The binder covered a largely helical, acidic surface of a TIGR01244 family sulfur transferase from Marinomonas, where two helices and their adjoining loops presented nonpolar patches among carboxylates. Nothing was measured in the laboratory: all structures and effects on binding were computational predictions.

Target sequence: MLRKIITDNYSVSEQISLDDVDTLAKSGVTLIICNRPDGEEEGQLPFADIAAYAKEKDIRAEHIPFVGGQMAESDVEAFKAAIQNAKNIHAYCRTGNRSGQIWQAAQ

Starting nanobody: QVQLQESGGGLVQPGGSLRLSCAASGDRVIIRLVGWYRQSPGKQRELVATIMKDRPAPHVYSVKGRFTISRENAKNAWYLQMNSLKPEDTGVYYCHAVHSKRSVSWGQGTQVTVSS

Backbone model:
């Protein structure tokens, strides 16, 4: 996982694995947000698998998917609601770019 | 690579039961999670149930108490027992496995049709 720290409270990465969820749990992440629609590429790990595994680690998971370049106001509002009062947040998409963009839009 | 093969689908009347099977073959890798997804007509695939380290969990509220996922320990095989079937359970059911890497495997799917 190529984790990029945006702030003390927010990091981004490319598509994560179950091993990456373990790493995020050990680093104290309490919320994972997926900005990637399911089915963007063959063999992509679906969000529901990540969410199921994260729940076993007491990590909340939220799916706020959007296609690159097509971020809607409703996506930003859902993201703001998800991060409210959350600490140690990690978001991912294909490359991390969408997850960085939605953070910036929410500030 | 891991290949998954589903079986056990078919036509059943409302209130009936089916048992879906998923058999894994190919490379010996650690499987972290097995799930059953379904795709109803005109809808996206949805995760129905998962099992991790023999801990089953339902993921669709309408199937809670009716569907049970289990693992056969002596074989690389998993089951979805579906009881009290309803027309809304109609769809293609896919076995899905997540490995220790970023690799996932999907079965070809098995049709379940619940109709009078």
């Amino acid at each position: 996982m190529l984790r990029k720290i945006i702030t003390d409270n927010y990091s981004v990465s490319e598509q994560i694995s179950l091993d990456d969820v373990d790493t995020l749990a050990k680093s104290g992440v309490t919320l994972i947000i997926c900005n990637r629609p399911d089915g963007e590429e063959e063999g992509q790990l679906p969000f529901a698998d990540i969410a199921a595994y994260a729940k076993e680690k007491d990590i909340r998971a939220e799916h706020i998917p959007f296609v690159g370049g097509q971020m809607a106001e409703s996506d930003v509002e859902a993201f703001k609601a998800a991060i409210q009062n959350a600490k140690n947040i990690h978001a991912y998409c294909r490359t991390g770019n969408r997850s960085g963009q939605i953070w910036q839009a929410a500030q | 690579q891991v290949q998954l093969q589903e079986s056990g689908g078919g036509l059943v009347q409302p209130g009936g039961s089916l048992r879906l099977s998923c058999a894994a073959s190919g490379d010996r890798v650690i499987i972290r999670l097995v799930g059953w997804y379904r795709q109803s007509p005109g809808k996206q695939r949805e995760l129905v149930a998962t099992i991790m380290k023999d801990r089953p969990a339902p993921h669709v509220y309408s199937v809670k108490g009716r569907f049970t996922i289990s693992r056969e320990n002596a074989k690389n095989a998993w089951y979805l027992q579906m009881n009290s079937l309803k027309p809304e359970d109609t769809g293609v059911y896919y076995c899905h496995a997540v490995h220790s890497k970023r690799s996932v495997s999907w079965g070809q799917g098995t049709q379940v049709t619940v109709s009078s």

Numbering was sequential along each chain. Every mutation was made in the binder, and each mutant was compared with the incumbent, the best design up to that point. Initially, binder Arg32 (CDR1) and Arg102 (CDR3) paired with target carboxylates, Met52 (CDR2) lay against a helix, and framework Tyr37 and CDR3 His96 hydrogen-bonded to target Asp49.

Mutation of methionine 52 to tyrosine was predicted to impair binding severely. Methionine had lain across target Ala52, Tyr53 and Glu56, whereas tyrosine reached only Tyr53. Its rigid, hydroxyl-bearing ring probably suited this helix face poorly.

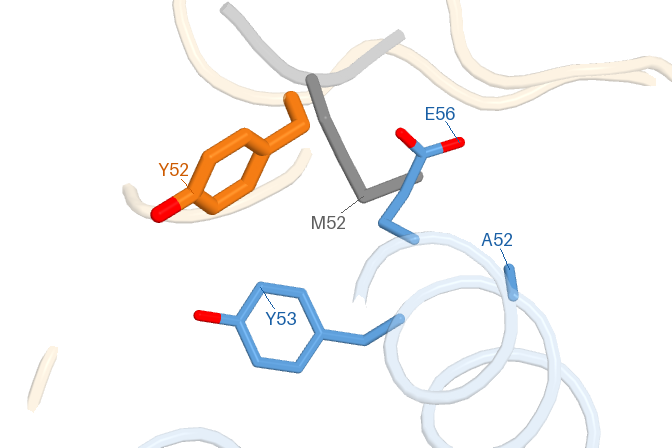
Binder methionine 52 to tyrosine beside target Ala52, Tyr53 and Glu56, with the old side chain gray, the new one orange and target residues blue. In every panel, a dashed line is a polar contact in that particular model; the discussion ignores those that don't recur across predictions.

Changing arginine 32 to tyrosine and arginine 102 to histidine was predicted to be highly damaging. Arg32 had formed salt bridges to target Asp19 and Asp22, and Arg102 to Glu14 and Asp20. Their replacements only grazed the surface. Removing two cations from an acidic site was a plausible cause, although their shares were unresolved.

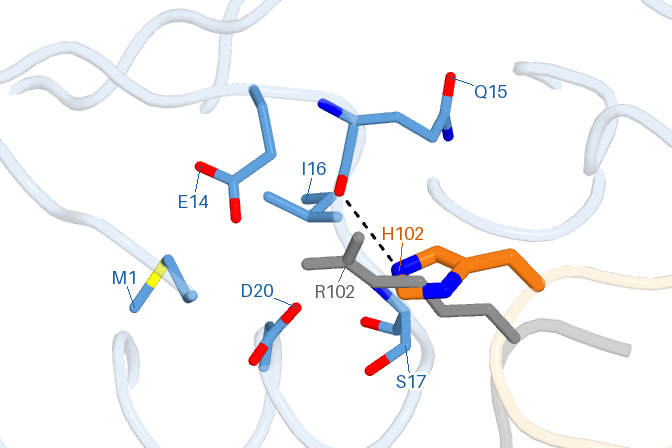
Arginine 102 to histidine, with target Met1, Glu14, Gln15, Ile16, Ser17 and Asp20.

Valine 34 to serine, in CDR1, was predicted to improve binding, and this mutant became the incumbent. Neither side chain touched the target steadily, but binder His59 gained a hydrogen bond to target Glu56, and His96 settled against Asp49. The effect was presumably indirect.

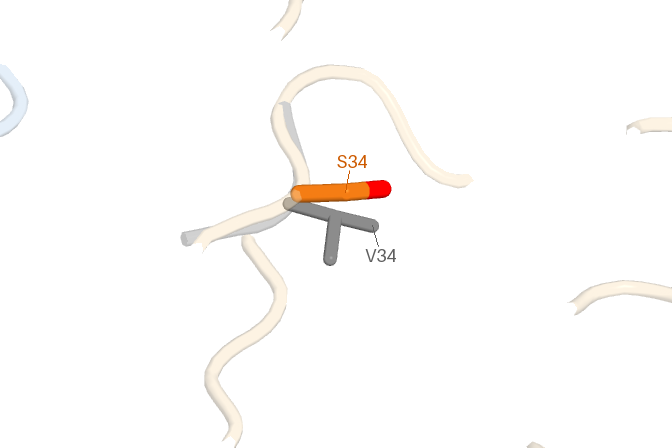
Valine 34 to serine, with no target residue near enough to draw.

A mutant combining arginine 32 to lysine, methionine 52 to histidine and alanine 57 to isoleucine was predicted to impair binding. Lysine preserved both salt bridges but lacked arginine's hydrogen bond to target Tyr53. His52 kept only Tyr53, while Ile57 took up target Ala52 and Glu56, and binder His59 lost its hydrogen bond. The shrunken contact at position 52 recalled the tyrosine mutant, but no single cause was isolated.

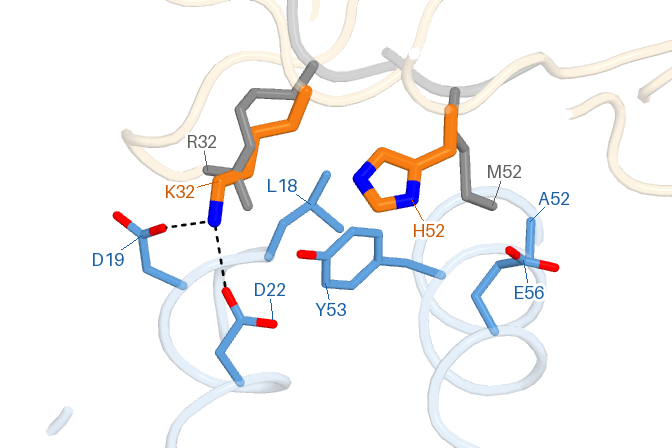
Arginine 32 to lysine and methionine 52 to histidine, with target Leu18, Asp19, Asp22, Ala52, Tyr53 and Glu56.

Valine 29 to isoleucine was predicted to be tolerated, without gain. This CDR1 position made no lasting target contact in either form, and valine was retained.

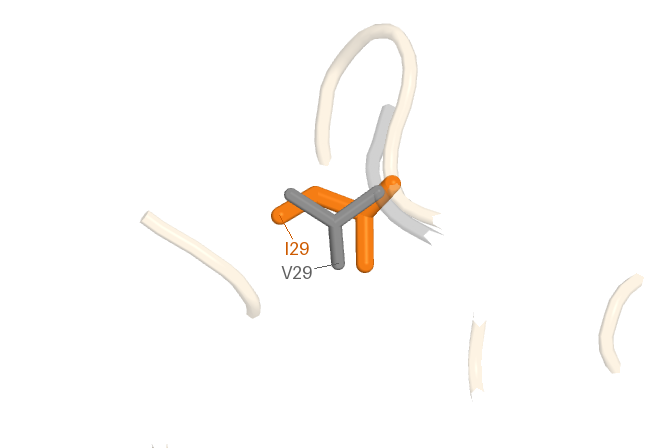
Valine 29 to isoleucine, with no target residue in range.

Together, arginine 32 to histidine, methionine 52 to valine and arginine 55 to histidine were predicted to be advantageous, and all three entered the incumbent. Val52 maintained methionine's three contacts with a smaller side chain. His32 gave up the salt bridges to target Asp19 and Asp22, and His55 lost one to Glu56. However, binder Lys101 in CDR3 now lay against target Leu18 and Asp19, formed a backbone-to-backbone hydrogen bond with Leu18, and paired with both aspartates. It appeared to have inherited the role of Arg32, though no individual mutation could be credited.

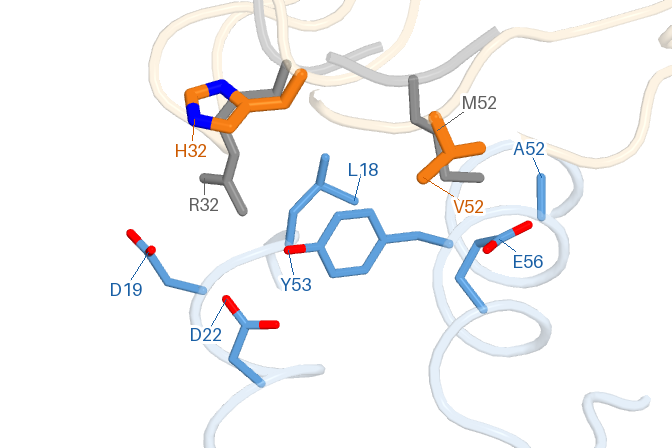
Methionine 52 to valine and arginine 32 to histidine, with target Leu18, Asp19, Asp22, Ala52, Tyr53 and Glu56.

Lysine 101 to aspartate was predicted to impair binding. All steady contacts at this position disappeared, including the backbone hydrogen bond, probably because target Asp19 and Asp22 repelled the new carboxylate. A salt bridge gained between binder Arg102 and target Asp20 did not compensate.

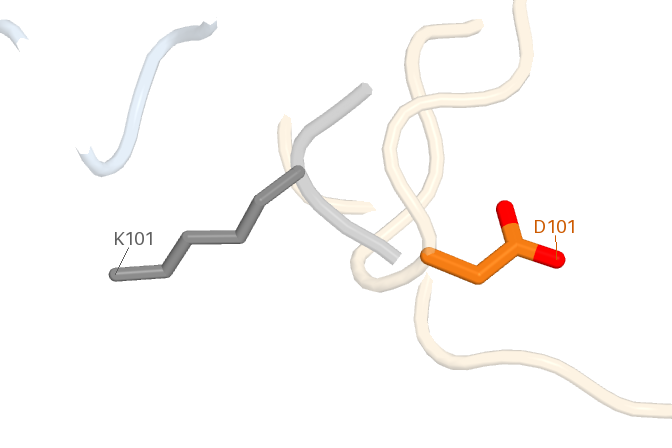
Lysine 101 to aspartate, with the old binder superimposed on the new pose and no target residue near enough to draw.

On the current incumbent, valine 29 to isoleucine was again predicted to be neutral. The position still had no stable partner on the target, and the mutation was not kept.

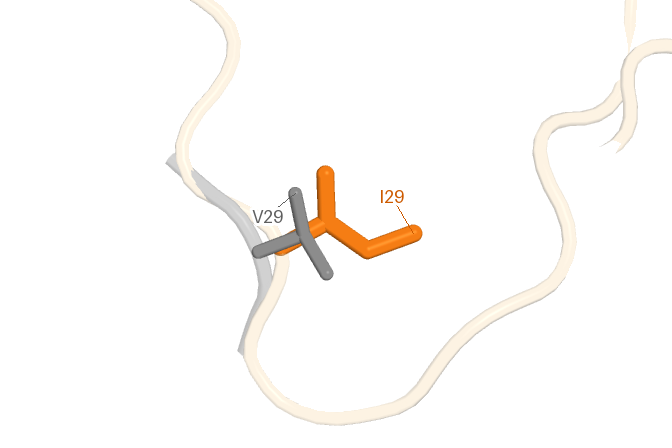
Valine 29 to isoleucine, again with no target residue in range.

Combining valine 29 to isoleucine, valine 52 to methionine and lysine 101 to aspartate was predicted to be severely damaging. Ile29 stayed clear of the target and Met52 kept valine's partners, while Asp101 again disengaged. The aspartate probably contributed, but the contacts did not explain why the penalty exceeded that of aspartate alone.

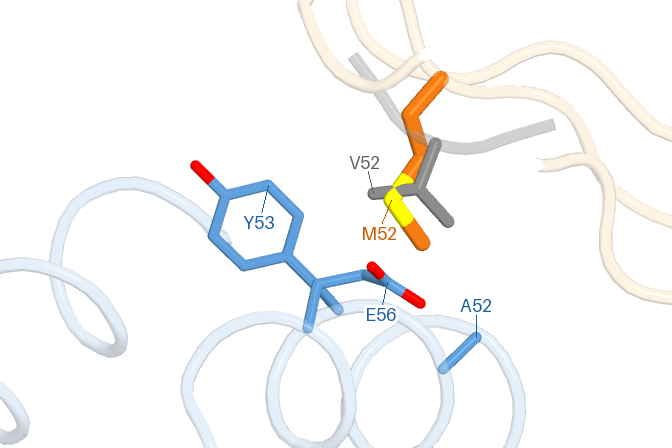
Valine 52 to methionine, with target Ala52, Tyr53 and Glu56.

Valine 52 to isoleucine with lysine 53 to tyrosine was predicted to leave binding essentially unchanged. Isoleucine, also branched and nonpolar, covered the same three target residues, and binder position 53 had no steady contact before or after. Neither mutation was adopted.

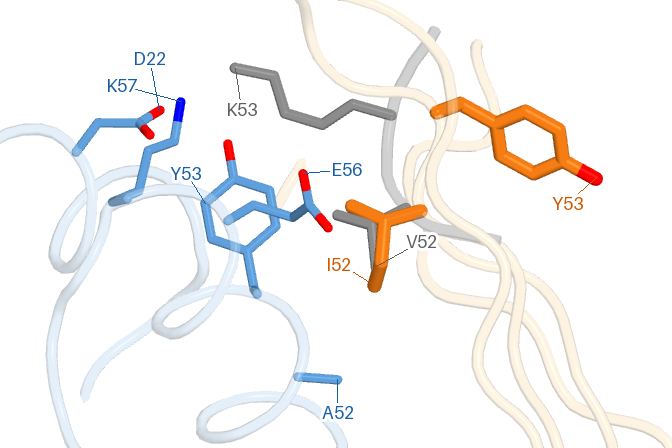
Valine 52 to isoleucine and lysine 53 to tyrosine, with target Asp22, Ala52, Tyr53, Glu56 and Lys57.

Lysine 101 to threonine was predicted to be tolerated, leaving the incumbent in place. Threonine forfeited both salt bridges but preserved the backbone bond to target Leu18 and hydrogen-bonded to Asp19. A positive charge therefore seemed dispensable here, provided a polar side chain kept the loop seated.

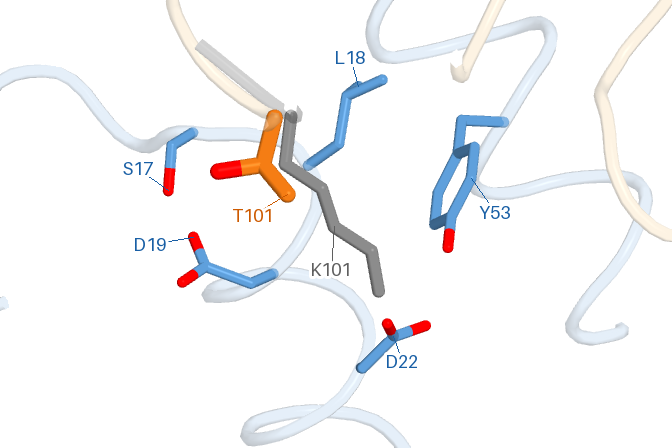
Lysine 101 to threonine, with target Ser17, Leu18, Asp19, Asp22 and Tyr53.

The combination of valine 52 to histidine, alanine 57 to isoleucine and lysine 101 to glycine was predicted to impair binding greatly. His52 hydrogen-bonded to target Glu56 but left target Ala52, which Ile57 contacted instead. Gly101 lost every contact, perhaps because it offered no side chain to the aspartates and loosened the loop. Either loss could have contributed.

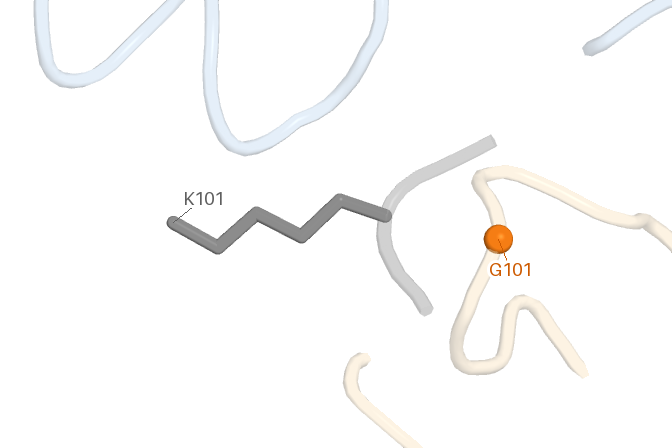
Lysine 101 to glycine, with the old binder superimposed on the new pose and no target residue near enough to draw.

Isoleucine 30 to asparagine, valine 52 to phenylalanine and lysine 101 to threonine were jointly predicted to be neutral and were not retained. Position 30 remained out of steady contact, and Thr101 behaved as before. Phe52 held all three helix contacts, suggesting that polarity, more than ring size, had disfavored tyrosine, although the backgrounds differed.

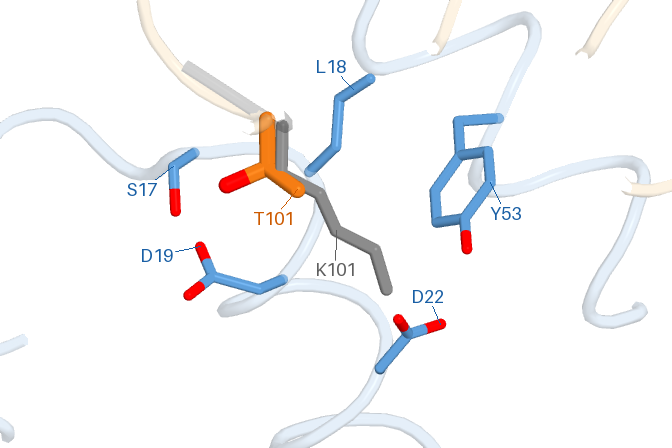
Lysine 101 to threonine within the triple mutant, with target Ser17, Leu18, Asp19, Asp22 and Tyr53.

Histidine 55 to lysine with alanine 57 to aspartate was predicted to improve binding, and both CDR2 mutations were carried forward. Binder Lys55 now brushed target Glu56, while Asp57 gave up alanine's marginal contact with it. Attraction between lysine and glutamate may have helped, but such faint contacts did not account for the gain.

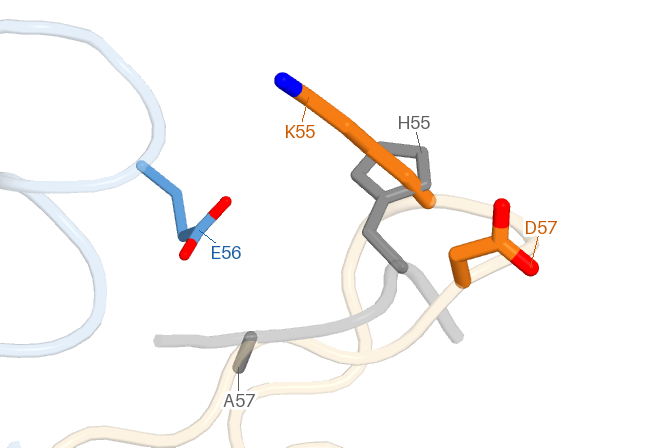
Histidine 55 to lysine and alanine 57 to aspartate, with target Glu56.

Valine 52 to histidine, aspartate 54 to histidine and lysine 101 to isoleucine were together predicted to be highly damaging. The complex could not be modelled reliably, so the new contacts were unknown. In the incumbent, binder Asp54 had hydrogen-bonded to target Tyr53 and paired with Lys57, while Val52 and Lys101 engaged the two helices. Disturbing all three sites at once was probably too disruptive.

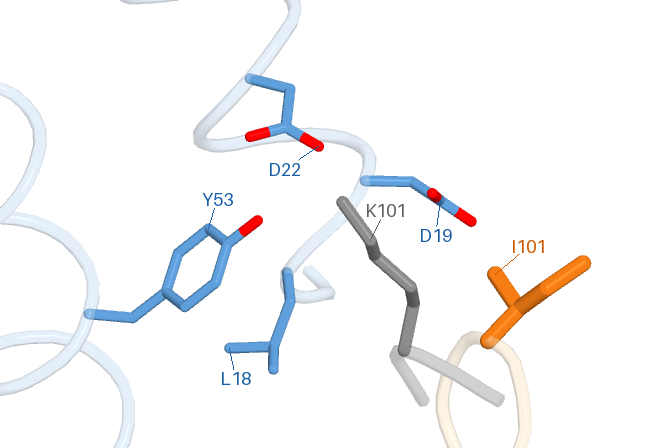
Lysine 101 to isoleucine, with the mutant superimposed on the earlier design's pose beside target Leu18, Asp19, Asp22 and Tyr53.

Histidine 32 to asparagine was predicted to be tolerated but offered no advantage. Both side chains rested against target Leu18, suggesting that this contact did not require a ring, and histidine was kept.

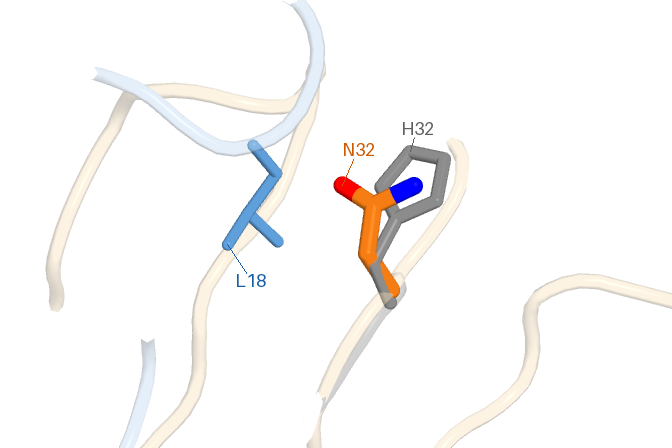
Histidine 32 to asparagine, with target Leu18.

The best design overall carried His32, Ser34, Val52, Lys55 and Asp57. It was predicted to bind far better than the starting nanobody, with a confidently modelled interface.

Final nanobody: QVQLQESGGGLVQPGGSLRLSCAASGDRVIIHLSGWYRQSPGKQRELVATIVKDKPDPHVYSVKGRFTISRENAKNAWYLQMNSLKPEDTGVYYCHAVHSKRSVSWGQGTQVTVSS

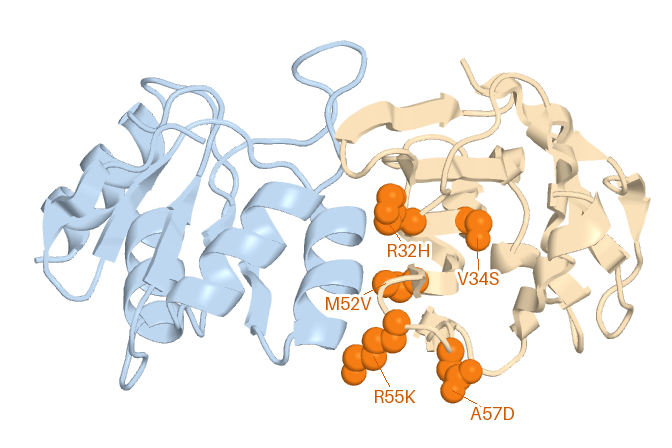
The whole final complex, with the target pale blue, the binder pale orange and side chains that differ from the start as orange spheres.

The predictions favored a nonpolar side chain at binder position 52 that spanned target Ala52, Tyr53 and Glu56: valine, isoleucine and phenylalanine all served. Near target Asp19 and Asp22 they favored a cation or hydrogen-bond donor, supplied first by Arg32 and later by lysine or threonine at 101, with the backbone bonded to Leu18. Once position 101 was engaged, histidine or asparagine sufficed at 32. Serine was preferred at 34, as was the Lys55 and Asp57 pair. Binder Tyr37, His96, Val98, Val104 and Trp106 covered target Leu45, Pro46 and Asp49 but were never varied.

The predictions disfavored tyrosine at 52, aspartate at 101 and removal of both starting arginines at 32 and 102 together. Histidine at 52 and glycine or isoleucine at 101 also appeared best avoided, although they were seen only in combined mutants.